Side-chain changes in an antibody Fv against a methyltransferase DNA-binding domain

This site asks a binder to cover exposed aromatic rings while also accommodating the lysines and arginines around them, whose charges are costly to bury without partners. The target is a methylated-DNA-[protein]-cysteine S-methyltransferase DNA binding domain-containing protein from the Microgenomates group.

Target sequence: MTNQKLKLFDRVYETVKKIPEGKVMTYGQIAEILGTHDARKVGWAMHGNKDPRIPCHRVVNRKGAVAVNYAFGGGWKEQKMRLLSEGVKFKDEMHVDLKKYLWQIR

Starting Fv: VH: QITLKESGPTLVKPTQTLTLTCTFSGFSLDTDDLGMSWIRQPPGKALEWLASIDSDGYGFNNPSLKSRLTVTKDTSKNQVVLTMTNMDPVDTATYYCARFYDDVTRGYYFDIWGQGTLVTVSS VL: DIQMTQSPSSLSTSVGDRVTITCRASQDIYSYLAWYQQKPGKAPKLLIYAASILESGVASRFSGSGSGTDFTFTISSLQPEDVATYFCQQAPDDYLTFGQGTKLEIK

Predicted starting complex, target first:
Amino acid sequence: MTNQKLKLFDRVYETVKKIPEGKVMTYGQIAEILGTHDARKVGWAMHGNKDPRIPCHRVVNRKGAVAVNYAFGGGWKEQKMRLLSEGVKFKDEMHVDLKKYLWQIR
Amino acid sequence: QITLKESGPTLVKPTQTLTLTCTFSGFSLDTDDLGMSWIRQPPGKALEWLASIDSDGYGFNNPSLKSRLTVTKDTSKNQVVLTMTNMDPVDTATYYCARFYDDVTRGYYFDIWGQGTLVTVSS
Amino acid sequence: DIQMTQSPSSLSTSVGDRVTITCRASQDIYSYLAWYQQKPGKAPKLLIYAASILESGVASRFSGSGSGTDFTFTISSLQPEDVATYFCQQAPDDYLTFGQGTKLEIK
């Protein structure tokens, strides 16, 4: 793991910490904020997070889907349970209603 | 029915440029958040990833070969095209196209493969 | 770049036996690993993704486990149709790599 990759992960986590309870962001939004257009690196950082205080469960894909490979607990169902407990509603089994819950950083 | 099929020359001479076309049906690379990759396998050897193009049209290449490779897509024709310059006998391999989900929530893996086409590079 | 080391390179065993194949990544790849089956003259077939998730339509005797750097693929009871070469593959990031393969035969 390069020093540049480790610095990117820390910047991802600092951005994710700012997502309010009951809101979500997409991997693409976080990538854009950090000056990278590569959402894959944001996903890599989410999967590598070992600190449960970082609200990685509040990050979803561009369609609002929770992660099949969610790293904590019981996979995507655990991510969904955490979002439901914060009042986030789903429009189907795996997709958050982005029209209501997407958070925009200015 | 989802299908992928590779087409192009089966014999090229050293230094020539190889152009391979992957023709697909049963899905859309643009609207289904899908990408396509080219992967080769020399006879009796391991698979080697060559290049990919994602659902946004962003191409990324194996860094050991990146100056030789171009991947493009034409969704109106359901085609993805690989161009590989300066072919050498060591590039003799079966060339596959393979589909992947362009979706970080699933990881990147190849769920549908073409049958492959053998390309021999020989004088 | 990330290197994948797969072992063993070949394996000969009996129908009904438990088969175990391992892959080791040169650095942490979390759960970004897939397993493929390739029969002679055929394209690879995806069996397992995200280290442990079985692809739709794949027999339940196939399974995967592991995270980080060490990954295991298991066939719980070998069947005659499982004769093939098996490959691991890291999920895409800056570059994609495959394991060198394990050739599985029935003795």
């Amino acid at each position: 793991m390069t020093n540049q990759k480790l610095k990117l992960f820390d910047r991802v986590y600092e951005t994710v910490k700012k997502i309010p309870e009951g809101k979500v962001m997409t991997y693409g939004q976080i990538a854009e904020i950090l000056g990278t257009h590569d959402a894959r690196k944001v996903g890599w950082a989410m999967h590598g997070n070992k600190d449960p205080r970082i609200p990685c469960h509040r990050v979803v894909n561009r369609k609002g889907a929770v992660a099949v490979n969610y790293a904590f607990g019981g996979g995507w169902k655990e991510q969904k349970m955490r979002l439901l407990s914060e009042g986030v509603k789903f429009k189907d089994e795996m997709h958050v209603d982005l029209k209501k819950y997407l958070w925009q950083i200015r | 029915q989802i299908t992928l099929k590779e087409s192009g020359p089966t014999l090229v001479k050293p230094t020539q440029t190889l152009t391979l076309t992957c023709t697909f049906s049963g899905f859309s690379l643009d609207t289904d958040d899908l990408g396509m990759s080219w992967i080769r396998q020399p006879p009796g050897k391991a698979l080697e990833w060559l290049a990919s193009i994602d659902s946004d049209g962003y191409g990324f290449n194996n860094p050991s070969l990146k100056s030789r490779l171009t991947v493009t897509k034409d969704t109106s024709k359901n085609q993805v095209v690989l161009t590989m310059t300066n072919m050498d006998p060591v590039d003799t391999a079966t060339y596959y196209c393979a589909r992947f989900y362009d979706d970080v929530t699933r990881g990147y893996y190849f769920d549908i493969w073409g049958q492959g086409t053998l390309v021999t590079v020989s004088s | 770049d990330i290197q994948m080391t797969q072992s063993p390179s070949s394996l000969s065993t009996s129908v009904g036996d438990r088969v175990t194949i391992t892959c080791r990544a040169s650095q942490d790849i979390y759960s970004y690993l897939a397993w493929y089956q390739q029969k002679p003259g055929k394209a690879p077939k995806l069996l397992i993704y995200a280290a442990s998730i079985l692809e739709s339509g794949v027999a339940s005797r196939f399974s995967g486990s592991g995270s980080g750097t060490d990954f295991t693929f298991t066939i719980s009871s070998l069947q005659p149709e499982d004769v093939a070469t098996y490959f691991c593959q890291q999920a895409p990031d800056d570059y994609l790599t495959f394991g060198q393969g394990t050739k599985l035969e029935i003795k």

Binder residues are marked HC (heavy chain) or LC (light chain), and numbering is sequential along each chain. Every structure here is modeled, and every binding outcome is a prediction rather than a measurement. Each round is compared with the working design, the best so far, which is initially the starting Fv.

Round 1. As a result of HC Y108R and LC D94L, predicted affinity drops. In the working design, HC Tyr108 lies against target Arg40, and LC Asp94 pairs with target Lys41 despite the nearby negative charge of target Asp38. The variant cannot be placed reliably. Setting one arginine beside another and removing a salt bridge could each contribute, and neither change is kept.

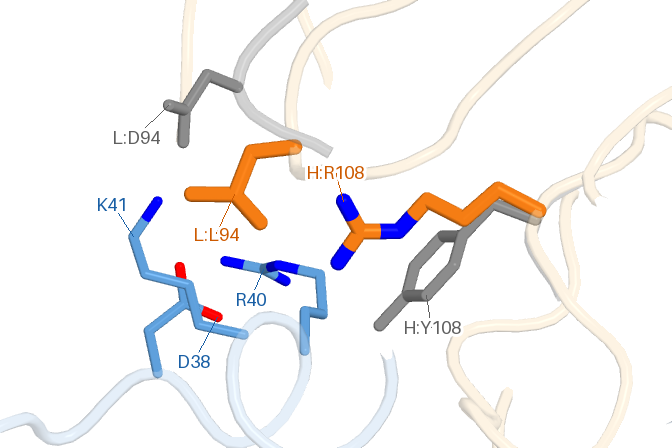
LC D94L and HC Y108R overlaid on the earlier pose near target Asp38, Arg40 and Lys41, with old side chains gray, new ones orange and target residues blue. Dashes in these pictures mark polar contacts in a single prediction; the discussion ignores those that don't recur across predictions.

Round 2. LC D28W with LC Y32L: probable large impairment of modeled binding. LC Asp28 only grazes target Trp44 and Lys50, whereas LC Tyr32 rests against target Trp44 and His47. No dependable pose emerges. Leucine may fit these rings poorly, or the added tryptophan may crowd the edge of the site. The starting Fv stays.

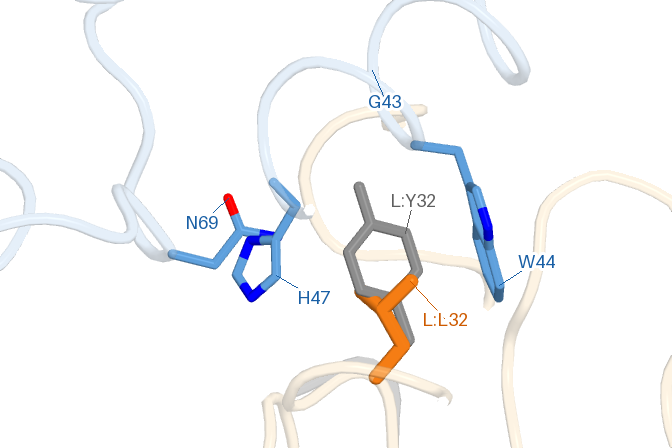
LC Y32L overlaid on the earlier pose near target Gly43, Trp44, His47 and Asn69.

Round 3. If HC F60Y and LC Y32F are introduced, the Fv is predicted to be a tighter partner. HC residue 60 still meets target Arg40, and LC residue 32 still meets target Trp44 and His47. One ring gains a hydroxyl and the other loses one, but the unchanged contacts do not explain the gain. Both changes enter the working design.

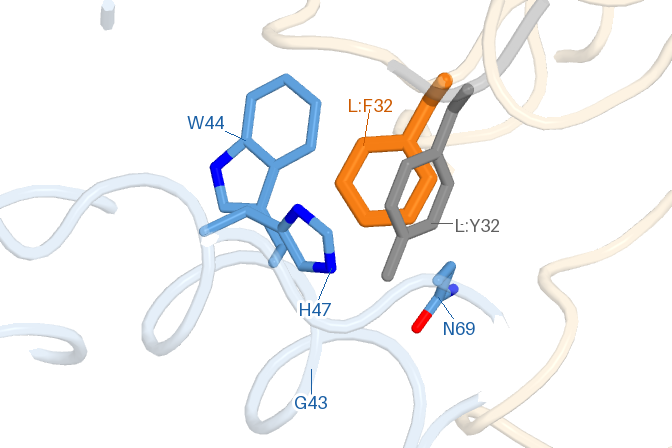
LC Y32F beside target Gly43, Trp44, His47 and Asn69.

Round 4. The binder is modified through LC Y30W and LC F32Y, and its computed affinity holds steady. LC Trp30 keeps the tyrosine's contacts with target Trp44, His47 and Gly48, reaches target Met1 and Phe9, and hydrogen-bonds to the His47 backbone. LC Tyr32 also bonds to that histidine. Elsewhere, LC Asp94 gains a salt bridge to target Arg40, while HC Val104 leaves target Gly43. The added contacts bring no clear benefit, and neither change is adopted.

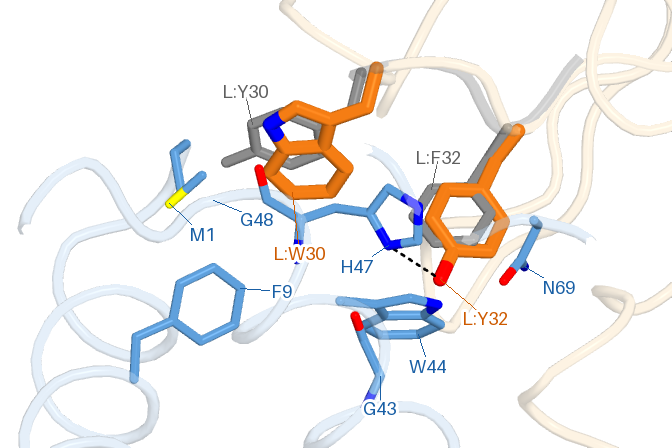
LC Y30W and LC F32Y with target Met1, Phe9, Trp44, His47 and Gly48.

Round 5. The LC D93S variant's affinity is estimated to be close to that of the working design. A salt bridge to target Lys5 gives way to serine contact with target Trp44. The ion pair may be worth little, or the new contact may offset its loss. LC Asp93 remains.

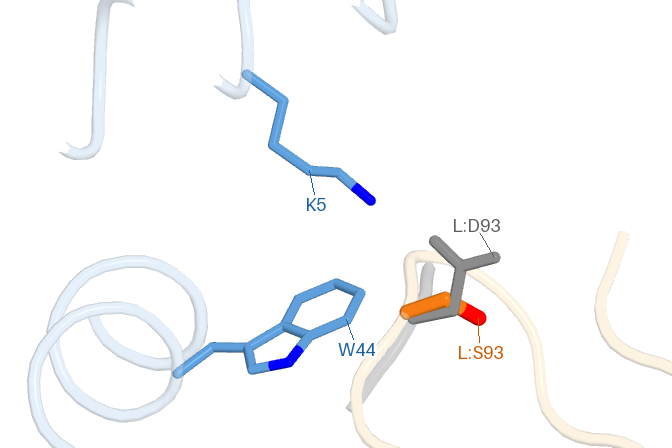
LC D93S with target Lys5 and Trp44.

Round 6. The model estimates that HC D30S leaves binding about the same. Neither aspartate nor serine makes lasting contact with the target from this CDR-H1 position, which probably explains the indifference. The change is not carried forward.

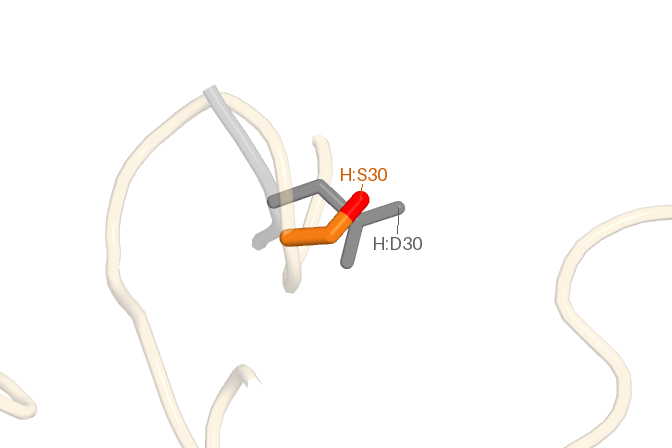
HC D30S, with no target residue near enough to draw.

Round 7. As a result of LC Y30H, predicted affinity declines. Histidine preserves the tyrosine's contacts with target Trp44, His47 and Gly48 and adds a hydrogen bond to the His47 backbone. However, HC Asp33 loses packing against target Arg62, HC Asp102 loses its salt bridge to that arginine, and HC Val104 loses a backbone hydrogen bond to target Asn69. The smaller, more polar ring may shift how the whole Fv sits. LC Tyr30 stays.

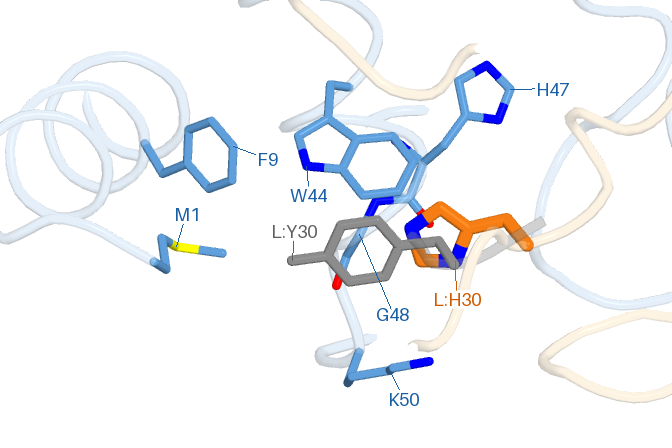
LC Y30H near target Trp44, His47, Gly48 and Lys50.

Round 8. HC S55Y with LC Y30R: a large impairment is predicted. HC Ser55 hydrogen-bonds to target Arg62, and LC Tyr30 covers target Trp44, His47 and Gly48. The variant's placement is too uncertain to assign contacts. Tyrosine may be too bulky for the serine's place, and arginine may be a poor substitute for a ring on this basic surface. Both changes are dropped.

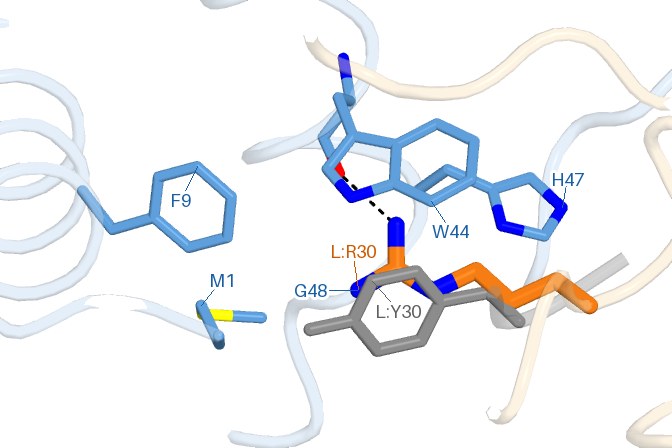
LC Y30R with target Met1, Phe9, Trp44, His47 and Gly48.

Round 9. If LC P92R is built in, the target is expected to find the Fv a tighter partner. Arginine, like proline, lies against target Trp44, and neighboring LC Ala91 gains a backbone hydrogen bond to that tryptophan. Contacts lapse between HC Tyr60 and target Arg40, HC Val104 and target Gly43, and LC Tyr30 and target Trp44. Removing proline's constraint plausibly lets CDR-L3 form the new bond. The change joins the working design.

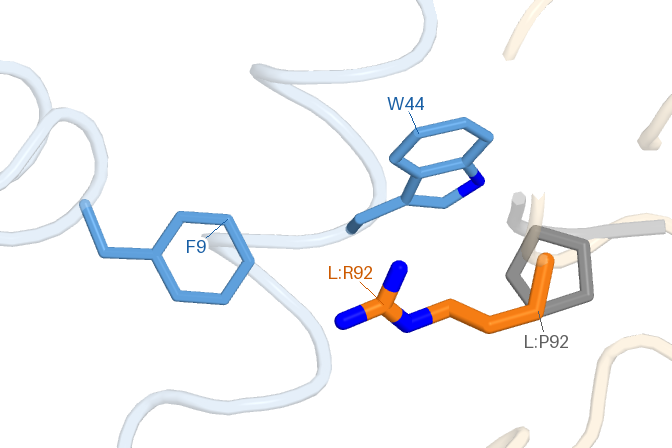
LC P92R beside target Phe9 and Trp44.

Round 10. Through LC F32Y and LC R92S, the binder's modeled affinity rises. LC Tyr32 retains the ring contacts with target Trp44 and His47 and adds hydrogen bonds to target His47 and the Gly43 backbone. LC Ser92 only brushes target Lys5 and Trp44, and LC Tyr49 leaves target Val68. Since LC F32Y brings no net gain in round 4, its value may depend on its neighbors, or the serine may contribute. Both changes are carried forward.

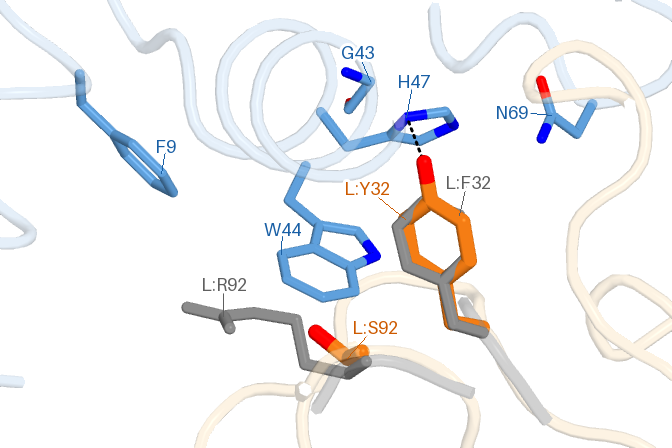
LC F32Y and LC R92S with target Phe9, Gly43, Trp44, His47 and Asn69.

Round 11. With LC I53S and LC S92L, affinity is estimated to be far below that of the working design. LC residue 53 gives up a marginal contact with target Val68. LC Leu92 presses against target Trp44 and HC Val104 gains contact with target Arg40, but hydrogen bonds from LC Ala91 to target Trp44 and LC Tyr32 to target His47 disappear, as does the salt bridge from HC Asp102 to target Arg62. Because arginine is tolerated at LC position 92, leucine's branched, nonpolar shape is a likelier cause than size, although LC I53S may share responsibility. Neither is kept.

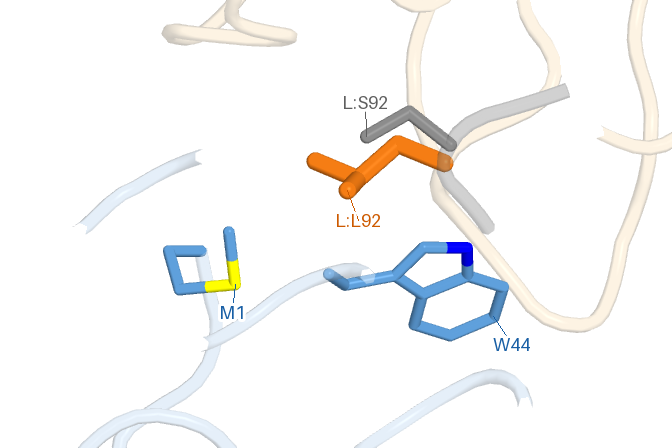
LC S92L near target Met1 and Trp44.

Round 12. The model estimates that HC V104G with LC Y30H greatly diminishes binding. HC Val104 nestles against target Tyr27 and Ala39, and LC Tyr30 against target His47 and Gly48. The variant has no trustworthy pose. Glycine removes a hydrophobic side chain and may loosen CDR-H3, compounding a histidine change already unfavorable alone. The working design stands.

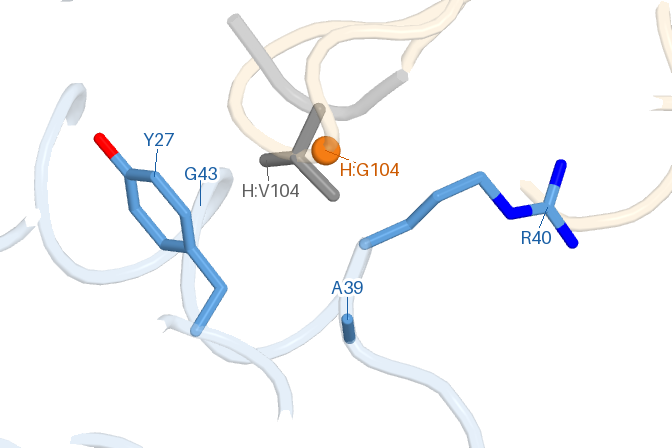
HC V104G with target Tyr27, Ala39, Arg40 and Gly43.

Round 13. As a result of LC Y30F, predicted affinity is essentially neither gained nor lost. Phenylalanine maintains contact with target His47 and Gly48 and also reaches target Met1 and Phe9, suggesting that the ring matters more than its hydroxyl. LC Tyr30 is retained.

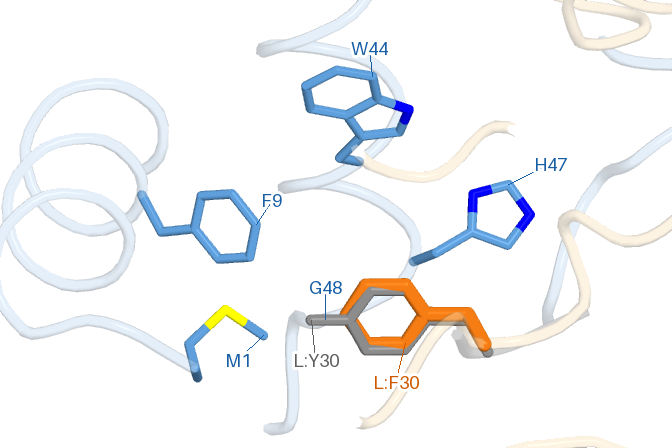
LC Y30F with target Met1, Phe9, Trp44, His47 and Gly48.

Round 14. HC R106E: probable severe loss of computed affinity. Arginine only skims target Asn69, and glutamate is similarly peripheral to target Val68 and Asn69. Yet HC Asp103 and HC Thr105 lose their contacts with target Asn61, and HC Val104 loses its backbone bond to target Asn69 while gaining contact with target Arg40. Reversing a charge in this already acidic loop may disturb its shape. The arginine stays.

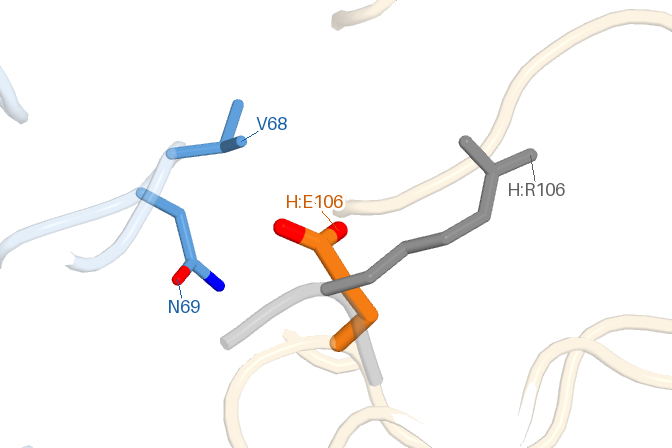
HC R106E beside target Val68 and Asn69.

Round 15. If LC Y30E and LC S92L are introduced, the Fv is predicted to be a much looser partner. Glutamate replaces the ring lying over target His47 and Gly48, and leucine replaces the serine near target Trp44. The model settles on no reliable arrangement. Either change could be responsible, and both are discarded.

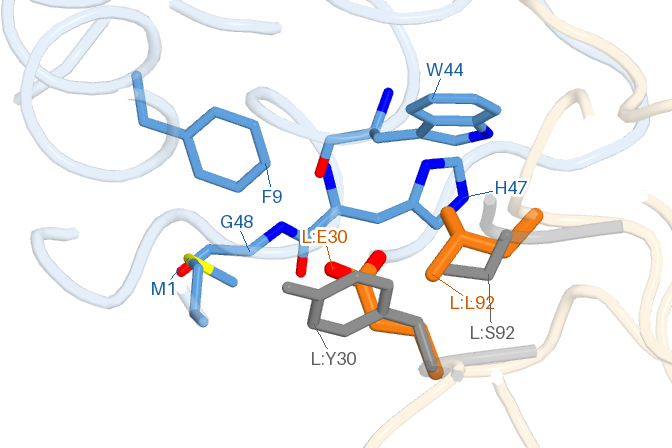
LC Y30E and LC S92L overlaid on the earlier pose near target Phe9, Trp44, His47 and Gly48.

The best design overall comes from round 10 and is predicted to bind far better than the starting Fv. With LC position 32 back at tyrosine, its net changes are HC F60Y and LC P92S.

Final Fv: VH: QITLKESGPTLVKPTQTLTLTCTFSGFSLDTDDLGMSWIRQPPGKALEWLASIDSDGYGYNNPSLKSRLTVTKDTSKNQVVLTMTNMDPVDTATYYCARFYDDVTRGYYFDIWGQGTLVTVSS VL: DIQMTQSPSSLSTSVGDRVTITCRASQDIYSYLAWYQQKPGKAPKLLIYAASILESGVASRFSGSGSGTDFTFTISSLQPEDVATYFCQQASDDYLTFGQGTKLEIK

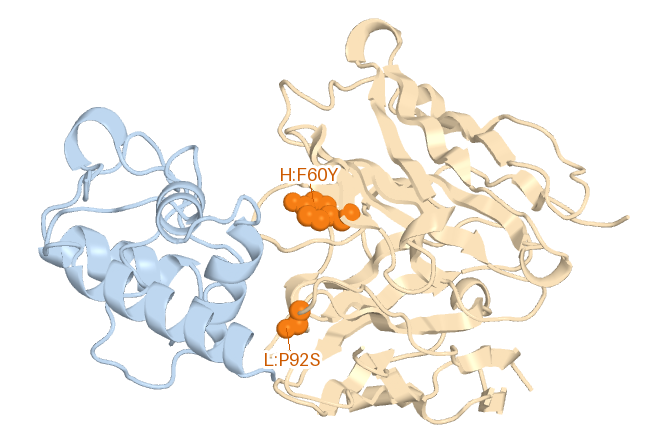
The final complex, with the target pale blue, the binder pale orange and side chains that differ from the start as orange spheres.

The predictions favor aromatic side chains against the target helix bearing Trp44 and His47. At LC position 30, tyrosine and phenylalanine perform alike and tryptophan appears tolerated. Histidine is worse, and charged residues fare badly in paired changes. LC position 32 suits a ring, with tyrosine able to add hydrogen bonds. At LC position 92, arginine or serine accompanies better predicted binding and the LC Ala91 backbone bond, whereas both leucine variants fare much worse.

In the favored model, CDR-H3 holds target Tyr27, Asn61 and Asn69 through HC Asp103, Val104 and Thr105, apparently with indirect support from HC Arg106. HC Tyr108 covers target Arg40, and HC Asp33, Asp56 and Asp102 balance the target loop bearing Arg62 and Lys63, although these acids are not varied. LC Asp94 pairs with target Lys41, while LC Asp93 appears replaceable. The predictions argue against glutamate at HC position 106 and, less directly, glycine at HC position 104 or added positive charge facing target Arg40 and Lys41. They favor preserving the fit of both chains over adding contacts at any one position.